Substitutions in a minibinder against a Hymenobacter response regulator receiver protein

Target, a response regulator receiver protein from Hymenobacter: MELLLIEDNEHKSLRIQEFLNNALKNTKVTTASSVQAGLQKIRASAPDLILLDMSLPAFTYTNNDNGFQHSSYAGKDILEYLDSFEINIPVIVITAFTTFGEQKNALTLEELDSVFVKDYPEYYIGSVWYSSLEDGWKSKLLTLINSTQRENN

Starting minibinder: QDREDRRISRELIERVAAGELSDEEAEAAKEVLKEIFAGSDNRRFFAVLIFVFEDEYAKARARRAQ

In silico complex, binder last:
Amino acid sequence: MELLLIEDNEHKSLRIQEFLNNALKNTKVTTASSVQAGLQKIRASAPDLILLDMSLPAFTYTNNDNGFQHSSYAGKDILEYLDSFEINIPVIVITAFTTFGEQKNALTLEELDSVFVKDYPEYYIGSVWYSSLEDGWKSKLLTLINSTQRENN
Amino acid sequence: QDREDRRISRELIERVAAGELSDEEAEAAKEVLKEIFAGSDNRRFFAVLIFVFEDEYAKARARRAQ
């Protein structure tokens, strides 16, 4: 199984990778640190599953400024791309944020889950709240990953 | 409008990736994508699609040089 982890926080990325390497057999984890880098990886070699942070830069290089800053909702563009290009890859969101989007229209994590179930039902599996202070995300993440893989038994 | 813009953007990206656009056509396609970006309420997404187009165009050109 090939997993793509789209995450720009190096410490969170390494902690998730360590967990996955210990919990899953025959699994390769690749990483990308921006929406753009994630899409390059998807186009080069479609992964079996995407683990997606919502708070991402659009582009890897800060000097290649196109006017877009790091956003708590930029990860949505991965789901929109998969839907627009009809690329059937399951997506699990794993995020430390509890609010998403712009000021007056910001969503809670519960609201984000409801929107993604409605708008991306063929791609979106679920969301996991991550905290560096506890391990509760590990069992929920593994449950969601296993839900995508049960037919392979 | 947004649905039409996504359809056009996908078509242009897929055609350039397949090597189906001349350099003149690829440059014209970039201008179409920039117009879509400029008129869109979803500017971040279409900016990312412009980058995808440029990456695929560079790859297609590299393949021709091979």

All structures and changes in binding described here are a computer model's predictions, not measurements.

Trial 1. R10K replaced an arginine in the binder's first helix that hydrogen-bonded to the backbone of target S84, lay against F85 and E86, and formed a salt bridge with E86. The variant underperformed the starting design in silico. Lysine kept only the F85 contact, which suggests that positive charge could not stand in for arginine's reach and branched hydrogen-bonding tip.

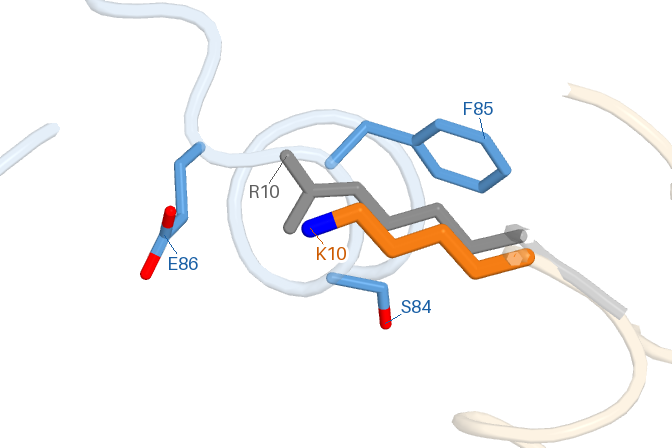
R10K near target S84, F85 and E86, with the old side chain in gray, the new one in orange and target residues in blue. Throughout, dashed lines are the polar contacts of just the one model drawn; some don't hold up in repeat predictions, and the text doesn't count them.

Trial 2. F37R changed a second-helix residue with no stable target contact, and F51W enlarged a third-helix residue resting on target F59. Together they outperformed the starting design in silico and were carried forward. W51 touched target Q36 and Q40 as well as F59, R37 made no lasting contact, and binder D2 no longer sat near the like-charged target E80. The broader ring may have helped, but neither substitution could be credited alone.

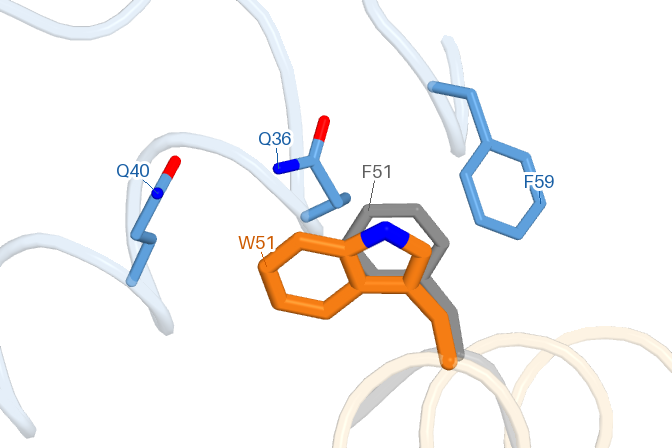
F51W with target Q36, Q40 and F59.

Trial 3. R10L put a hydrophobic side chain in place of the arginine that engaged target S84, F85 and E86. In silico, it underperformed the best design so far by a wide margin. Leucine lay against S84 and F85, but the hydrogen bond and salt bridge were gone, and binder L49 lost touch with F85. Nonpolar contact apparently could not repay the polar losses.

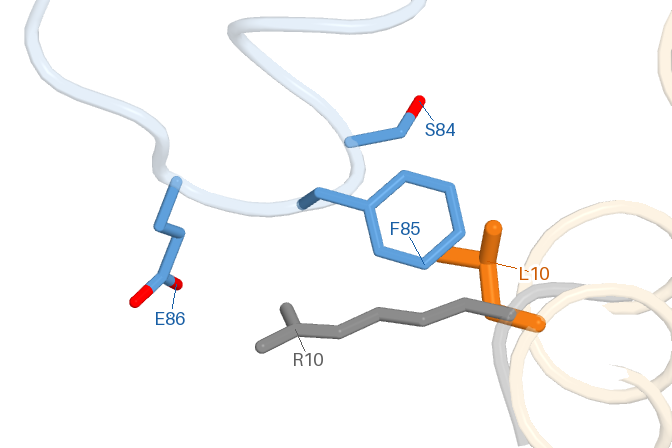
R10L with target S84, F85 and E86.

Trial 4. R10H exchanged the same arginine, with its bonds to target S84 and E86, for histidine. This variant heavily underperformed the best design so far in silico. H10 touched only F85, and binder I13 lost its own contact with that ring. Shorter and mostly uncharged, histidine was probably unable to span the arginine's partners.

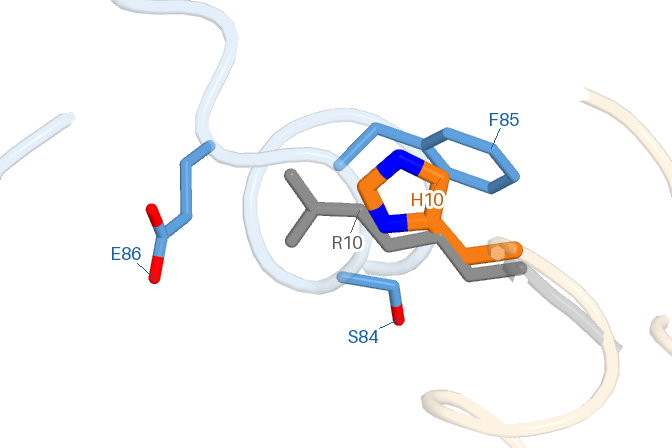
R10H beside target S84, F85 and E86.

Trial 5. I13Y enlarged a first-helix residue lying on target F85, while W51T removed the ring that covered target Q36, Q40 and F59. The pair greatly underperformed the best design so far in silico. Y13 touched target R43 and F85, and T51 hydrogen-bonded to Q36 and kept F59. Along the binder's third helix, V48 gained contacts, but L49 lost target Y81, and V52 and E56 stopped packing against target R43. That disturbance may have been the cost, and either substitution could have caused it.

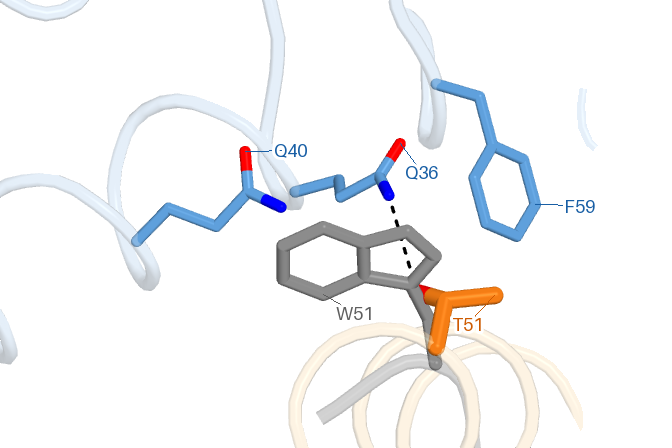
W51T with target Q36, Q40 and F59.

Trial 6. R10E reversed the charge of the residue that paired with target E86 and bonded to the S84 backbone. The result underperformed the best design so far severely in silico. Glutamate touched S84 and F85 but made neither bond, and binder R6 no longer packed against target E80 or S84. An acid likely suited this spot poorly, since it could not donate the hydrogen bond and would repel E86.

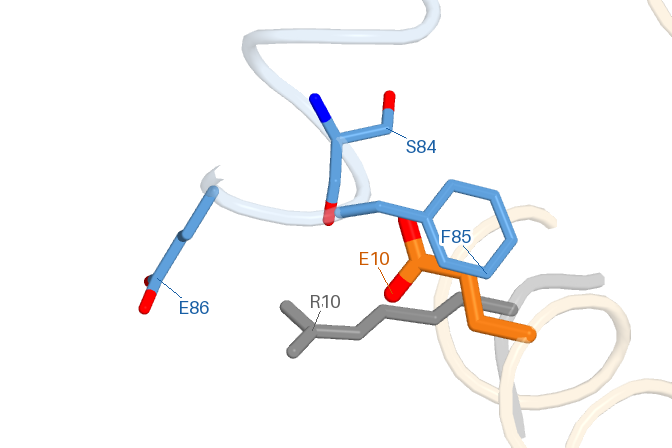
R10E near target S84, F85 and E86.

Trial 7. L49F placed an aromatic ring where a third-helix leucine nestled against target Y81 and F85. In silico, the variant underperformed the best design so far by a long way. The model could not place it on the target with confidence, so its contacts were unknown. A rigid, larger side chain may not have fitted beside the two target rings.

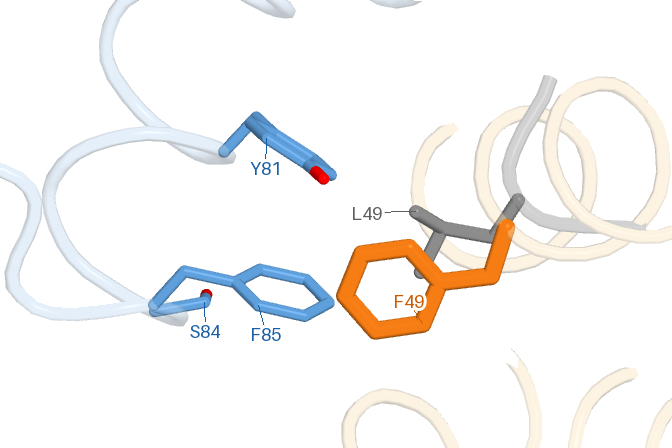
L49F with target Y81, S84 and F85.

Trial 8. I13A trimmed the residue on target F85, and R44T replaced a third-helix arginine that touched target A58 and A74 and formed a salt bridge with D77. The combination drastically underperformed the best design so far in silico. No reliable binding arrangement emerged. Giving up a hydrophobic contact and a charge pair together was a plausible cause, though their shares could not be separated.

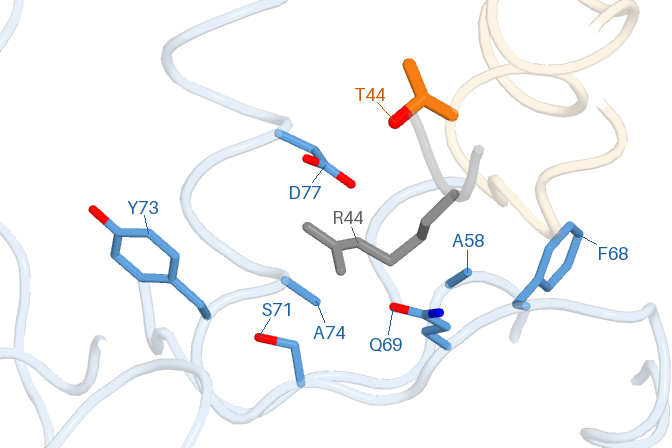
R44T, with the variant laid onto the earlier design's pose, among target A58, F68, Q69, S71, Y73, A74 and D77.

Trial 9. A17E added a negative charge at a first-helix position that only grazed target R43. It underperformed the best design so far in silico. E17 did form a salt bridge with that arginine, and binder N42 gained a hydrogen bond to target E80, while binder R6 stopped packing on E80. These contacts did not clearly explain the decline.

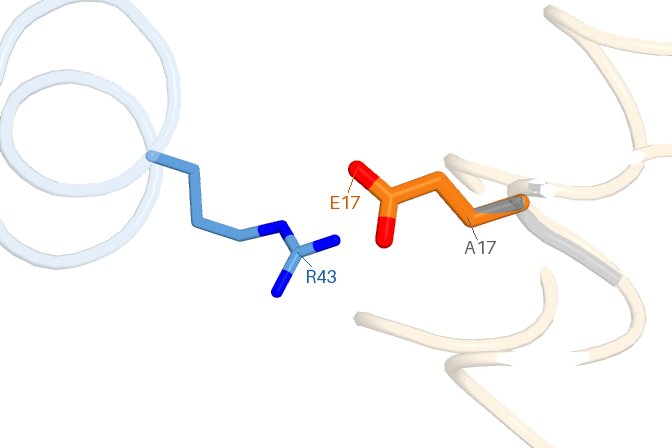
A17E beside target R43.

Trial 10. N42R changed a binder loop residue that just brushed target D77, and F45K replaced a third-helix ring set against target D77, E80 and Y81. In silico, the double substitution underperformed the best design so far. The binder shifted on the target, with R42 forming a salt bridge to E80 and K45 scarcely reaching E80 and S84. Binder E14 and A47 found new contacts, but R6 lost its salt bridge with E80. The missing ring may have unseated the helix, although R42 could also have displaced R6.

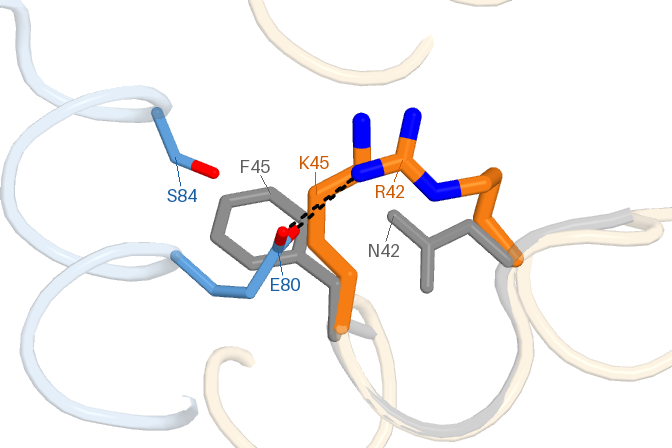
F45K and N42R near target E80 and S84, with the old binder laid onto the new pose.

Trial 11. L49K introduced a charge at the leucine that touched target Y81 and F85. The variant underperformed the best design so far in silico, and the gap was large. As with phenylalanine here, the model found no trustworthy placement. Burying a charge against aromatic rings is usually costly, and the two results suggested that both shape and hydrophobicity mattered at this position.

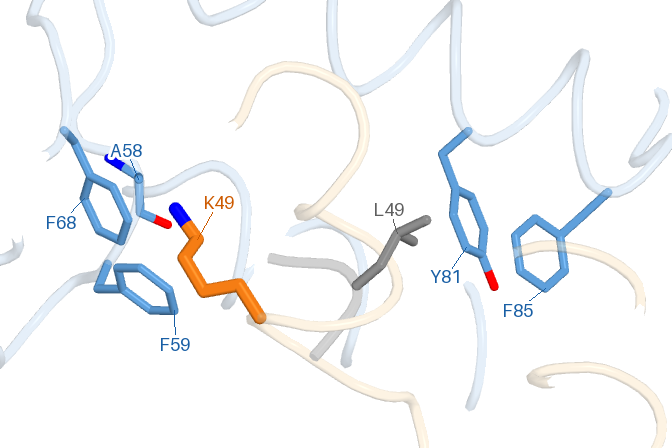
L49K, with the variant laid onto the earlier design's pose, near target A58, F59, F68, Y81 and F85.

Trial 12. R10Q offered a neutral hydrogen-bond donor in place of the arginine bound to target S84 and E86. It sharply underperformed the best design so far in silico. Glutamine touched only F85, and binder R6 lost its packing against S84. Polarity without arginine's length and charge seemed insufficient.

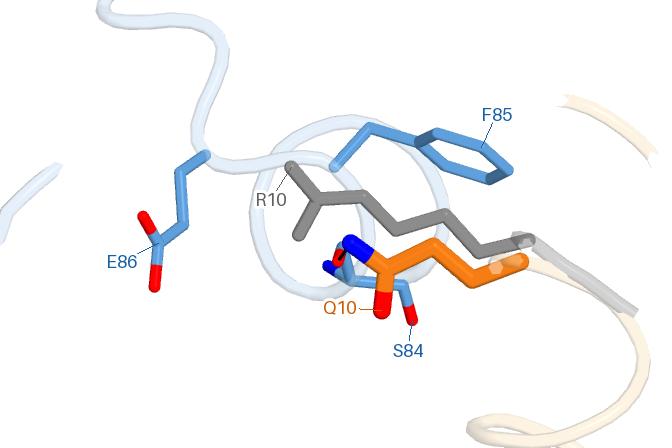
R10Q with target S84, F85 and E86.

Trial 13. D2Y replaced an aspartate at the start of the binder's first helix that, by this stage, had no consistent target contact. The variant outperformed the best design so far in silico and took its place. Y2 lay against target E80 and hydrogen-bonded to it. Binder R6 gained a salt bridge with target D83, although the packing of R6 on E80 and of R10 on E86 lapsed. Swapping a negative charge for a long, neutral donor probably suited this acidic stretch of the target.

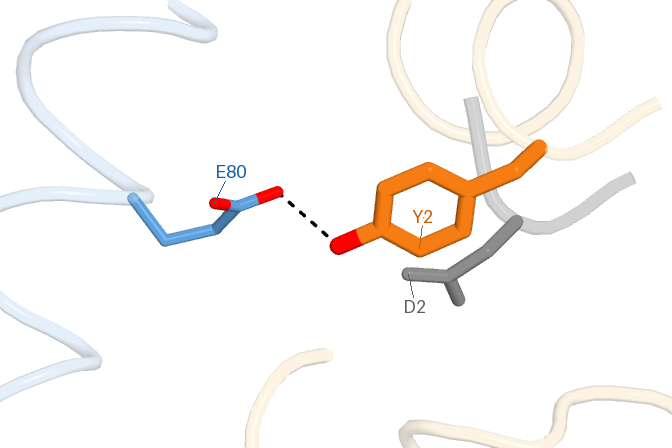
D2Y beside target E80.

Trial 14. I13W put a bulky ring at the isoleucine resting on target F85. In silico, it substantially underperformed the best design so far. W13 reached target L39 and R43 as well as F85, and binder F45 and V48 gained interactions. However, F45 lost target D77 and binder V52 lost target R43. The ring may have crowded the third helix out of its preferred seat.

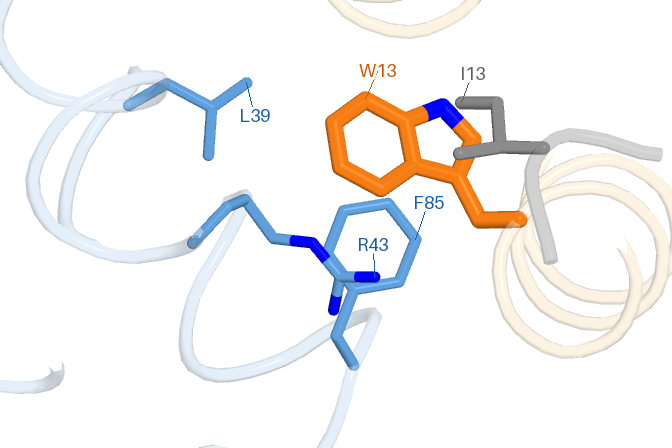
I13W with target L39, R43 and F85.

Trial 15. V52L lengthened a third-helix residue lying against target R43. The variant was on a par with the best design so far in silico and was not kept. L52 touched the same arginine, binder R10 gained a hydrogen bond to the backbone of target F85, and binder L49 lost target Y81. The extra carbon seemed tolerated but found no new partner.

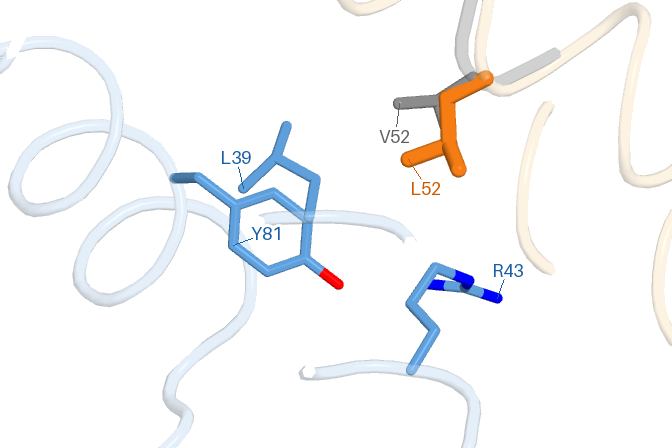
V52L near target L39, R43 and Y81.

Trial 16. V48L extended a third-helix valine that touched target V35. It outperformed the best design so far in silico and was carried forward. L48 kept V35 and also reached target Q36, F59 and D77. Contact with F59 passed from binder W51 to L48 and A47. Leucine likely filled space that the shorter valine had left open.

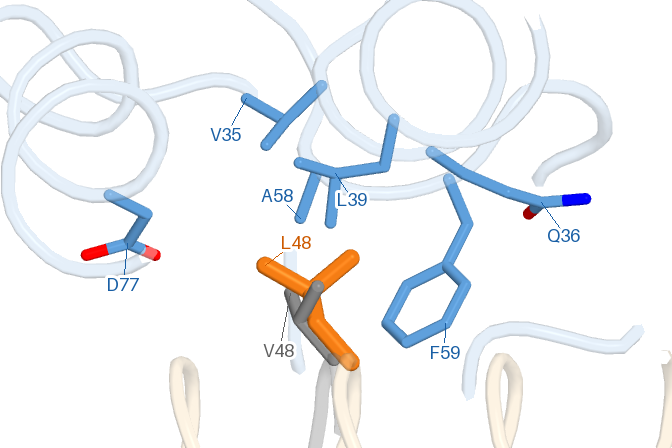
V48L among target V35, Q36, L39, A58, F59 and D77.

Trial 17. I13Y, this time alone, replaced the isoleucine on target F85. The substitution underperformed the best design so far in silico. Y13 still touched F85, but contacts around target R43 rearranged: binder E56 stopped packing on it, D55 formed a salt bridge with it, and K59 brought a like charge close. As with tryptophan, an aromatic ring here seemed to disturb the neighboring third helix.

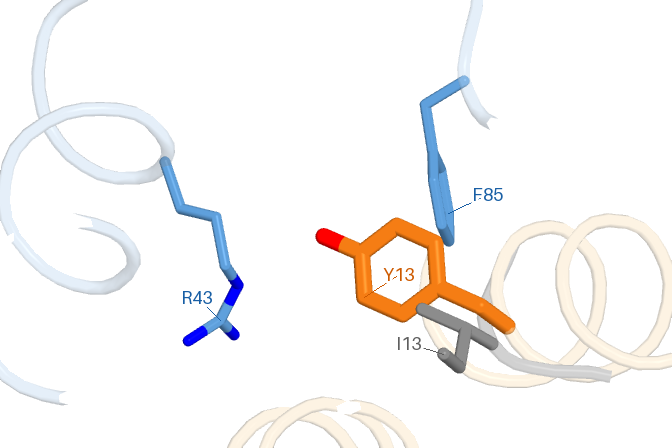
I13Y with target R43 and F85.

Trial 18. W51F restored the original phenylalanine where tryptophan now touched target Q36 and Q40. In silico, the variant roughly matched the best design so far, which retained W51. F51 touched Q36 and F59, and binder V52 picked up target L39. With L48 present, either ring appeared adequate, so tryptophan's part in the trial 2 gain remained uncertain.

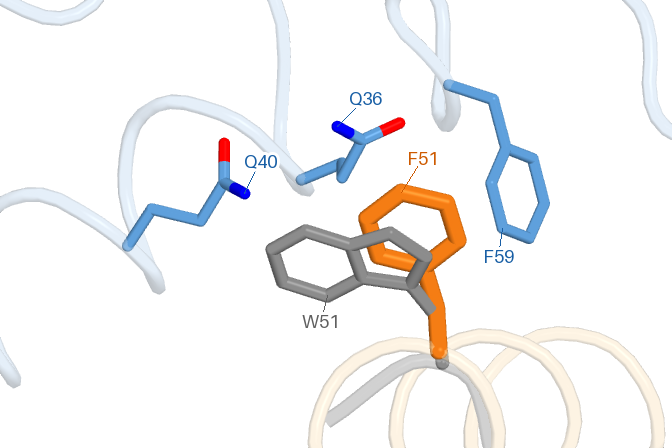
W51F with target Q36, Q40 and F59.

Trial 19. R10E was repeated with Y2 and L48 in place, again replacing an arginine that bonded to target S84 and E86 and touched F85. It underperformed the best design so far in silico by a large margin. E10 kept only F85, while binder L48 gained target L39. The improvements elsewhere apparently could not make up for the arginine's bonds.

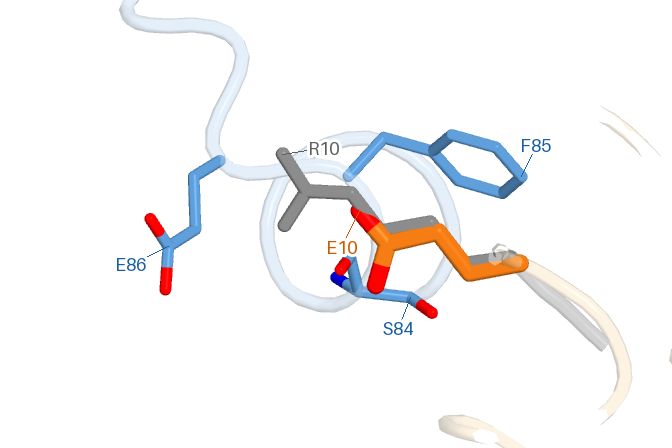
R10E beside target S84, F85 and E86.

The best design overall came from trial 16 and carried D2Y, F37R, V48L and F51W. It far outperformed the starting design in silico, and its interface was predicted with confidence.

Final sequence: QYREDRRISRELIERVAAGELSDEEAEAAKEVLKEIRAGSDNRRFFALLIWVFEDEYAKARARRAQ

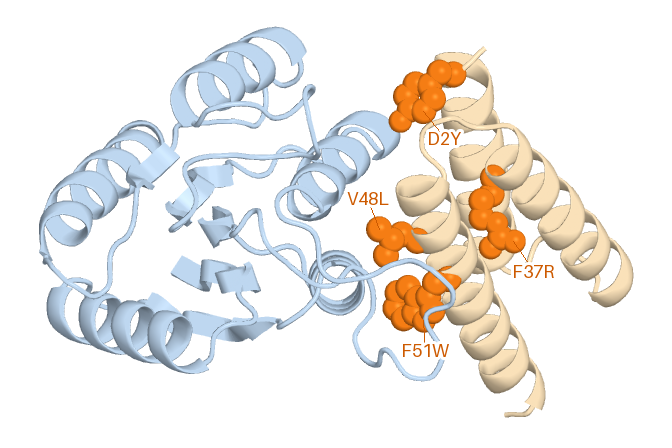
The whole final complex, with the target in pale blue, the binder in pale orange and side chains that differ from the start as orange spheres.

Against this target, the predictions favored a hydrophobic third helix flanked by polar contacts. At its center, binder F45 covered target D77, E80 and Y81, L48 filled the space by V35, Q36 and F59, and L49 met Y81 and F85, with I13 from the first helix also on F85. Leucine was preferred at 48 and 49, and isoleucine at 13. Position 51 accepted either tryptophan or phenylalanine, and position 52 either valine or leucine.

Along the target's acidic edge, the predictions favored arginines and hydrogen-bond donors. Binder R10, bound to the S84 backbone and E86, beat every replacement tried, and tyrosine at 2 served E80 better than aspartate. Binder R6 paired with target E80 and D83, R44 with D77, and E56 with the target's R43, although none of these, nor F45, was changed on its own.

The predictions argued against replacing binder R10, placing aromatic rings at 13 or 49, or putting a positive charge at 49. Adding salt bridges was no sure route either, since the variants that formed them at 17 and 42 both underperformed in silico.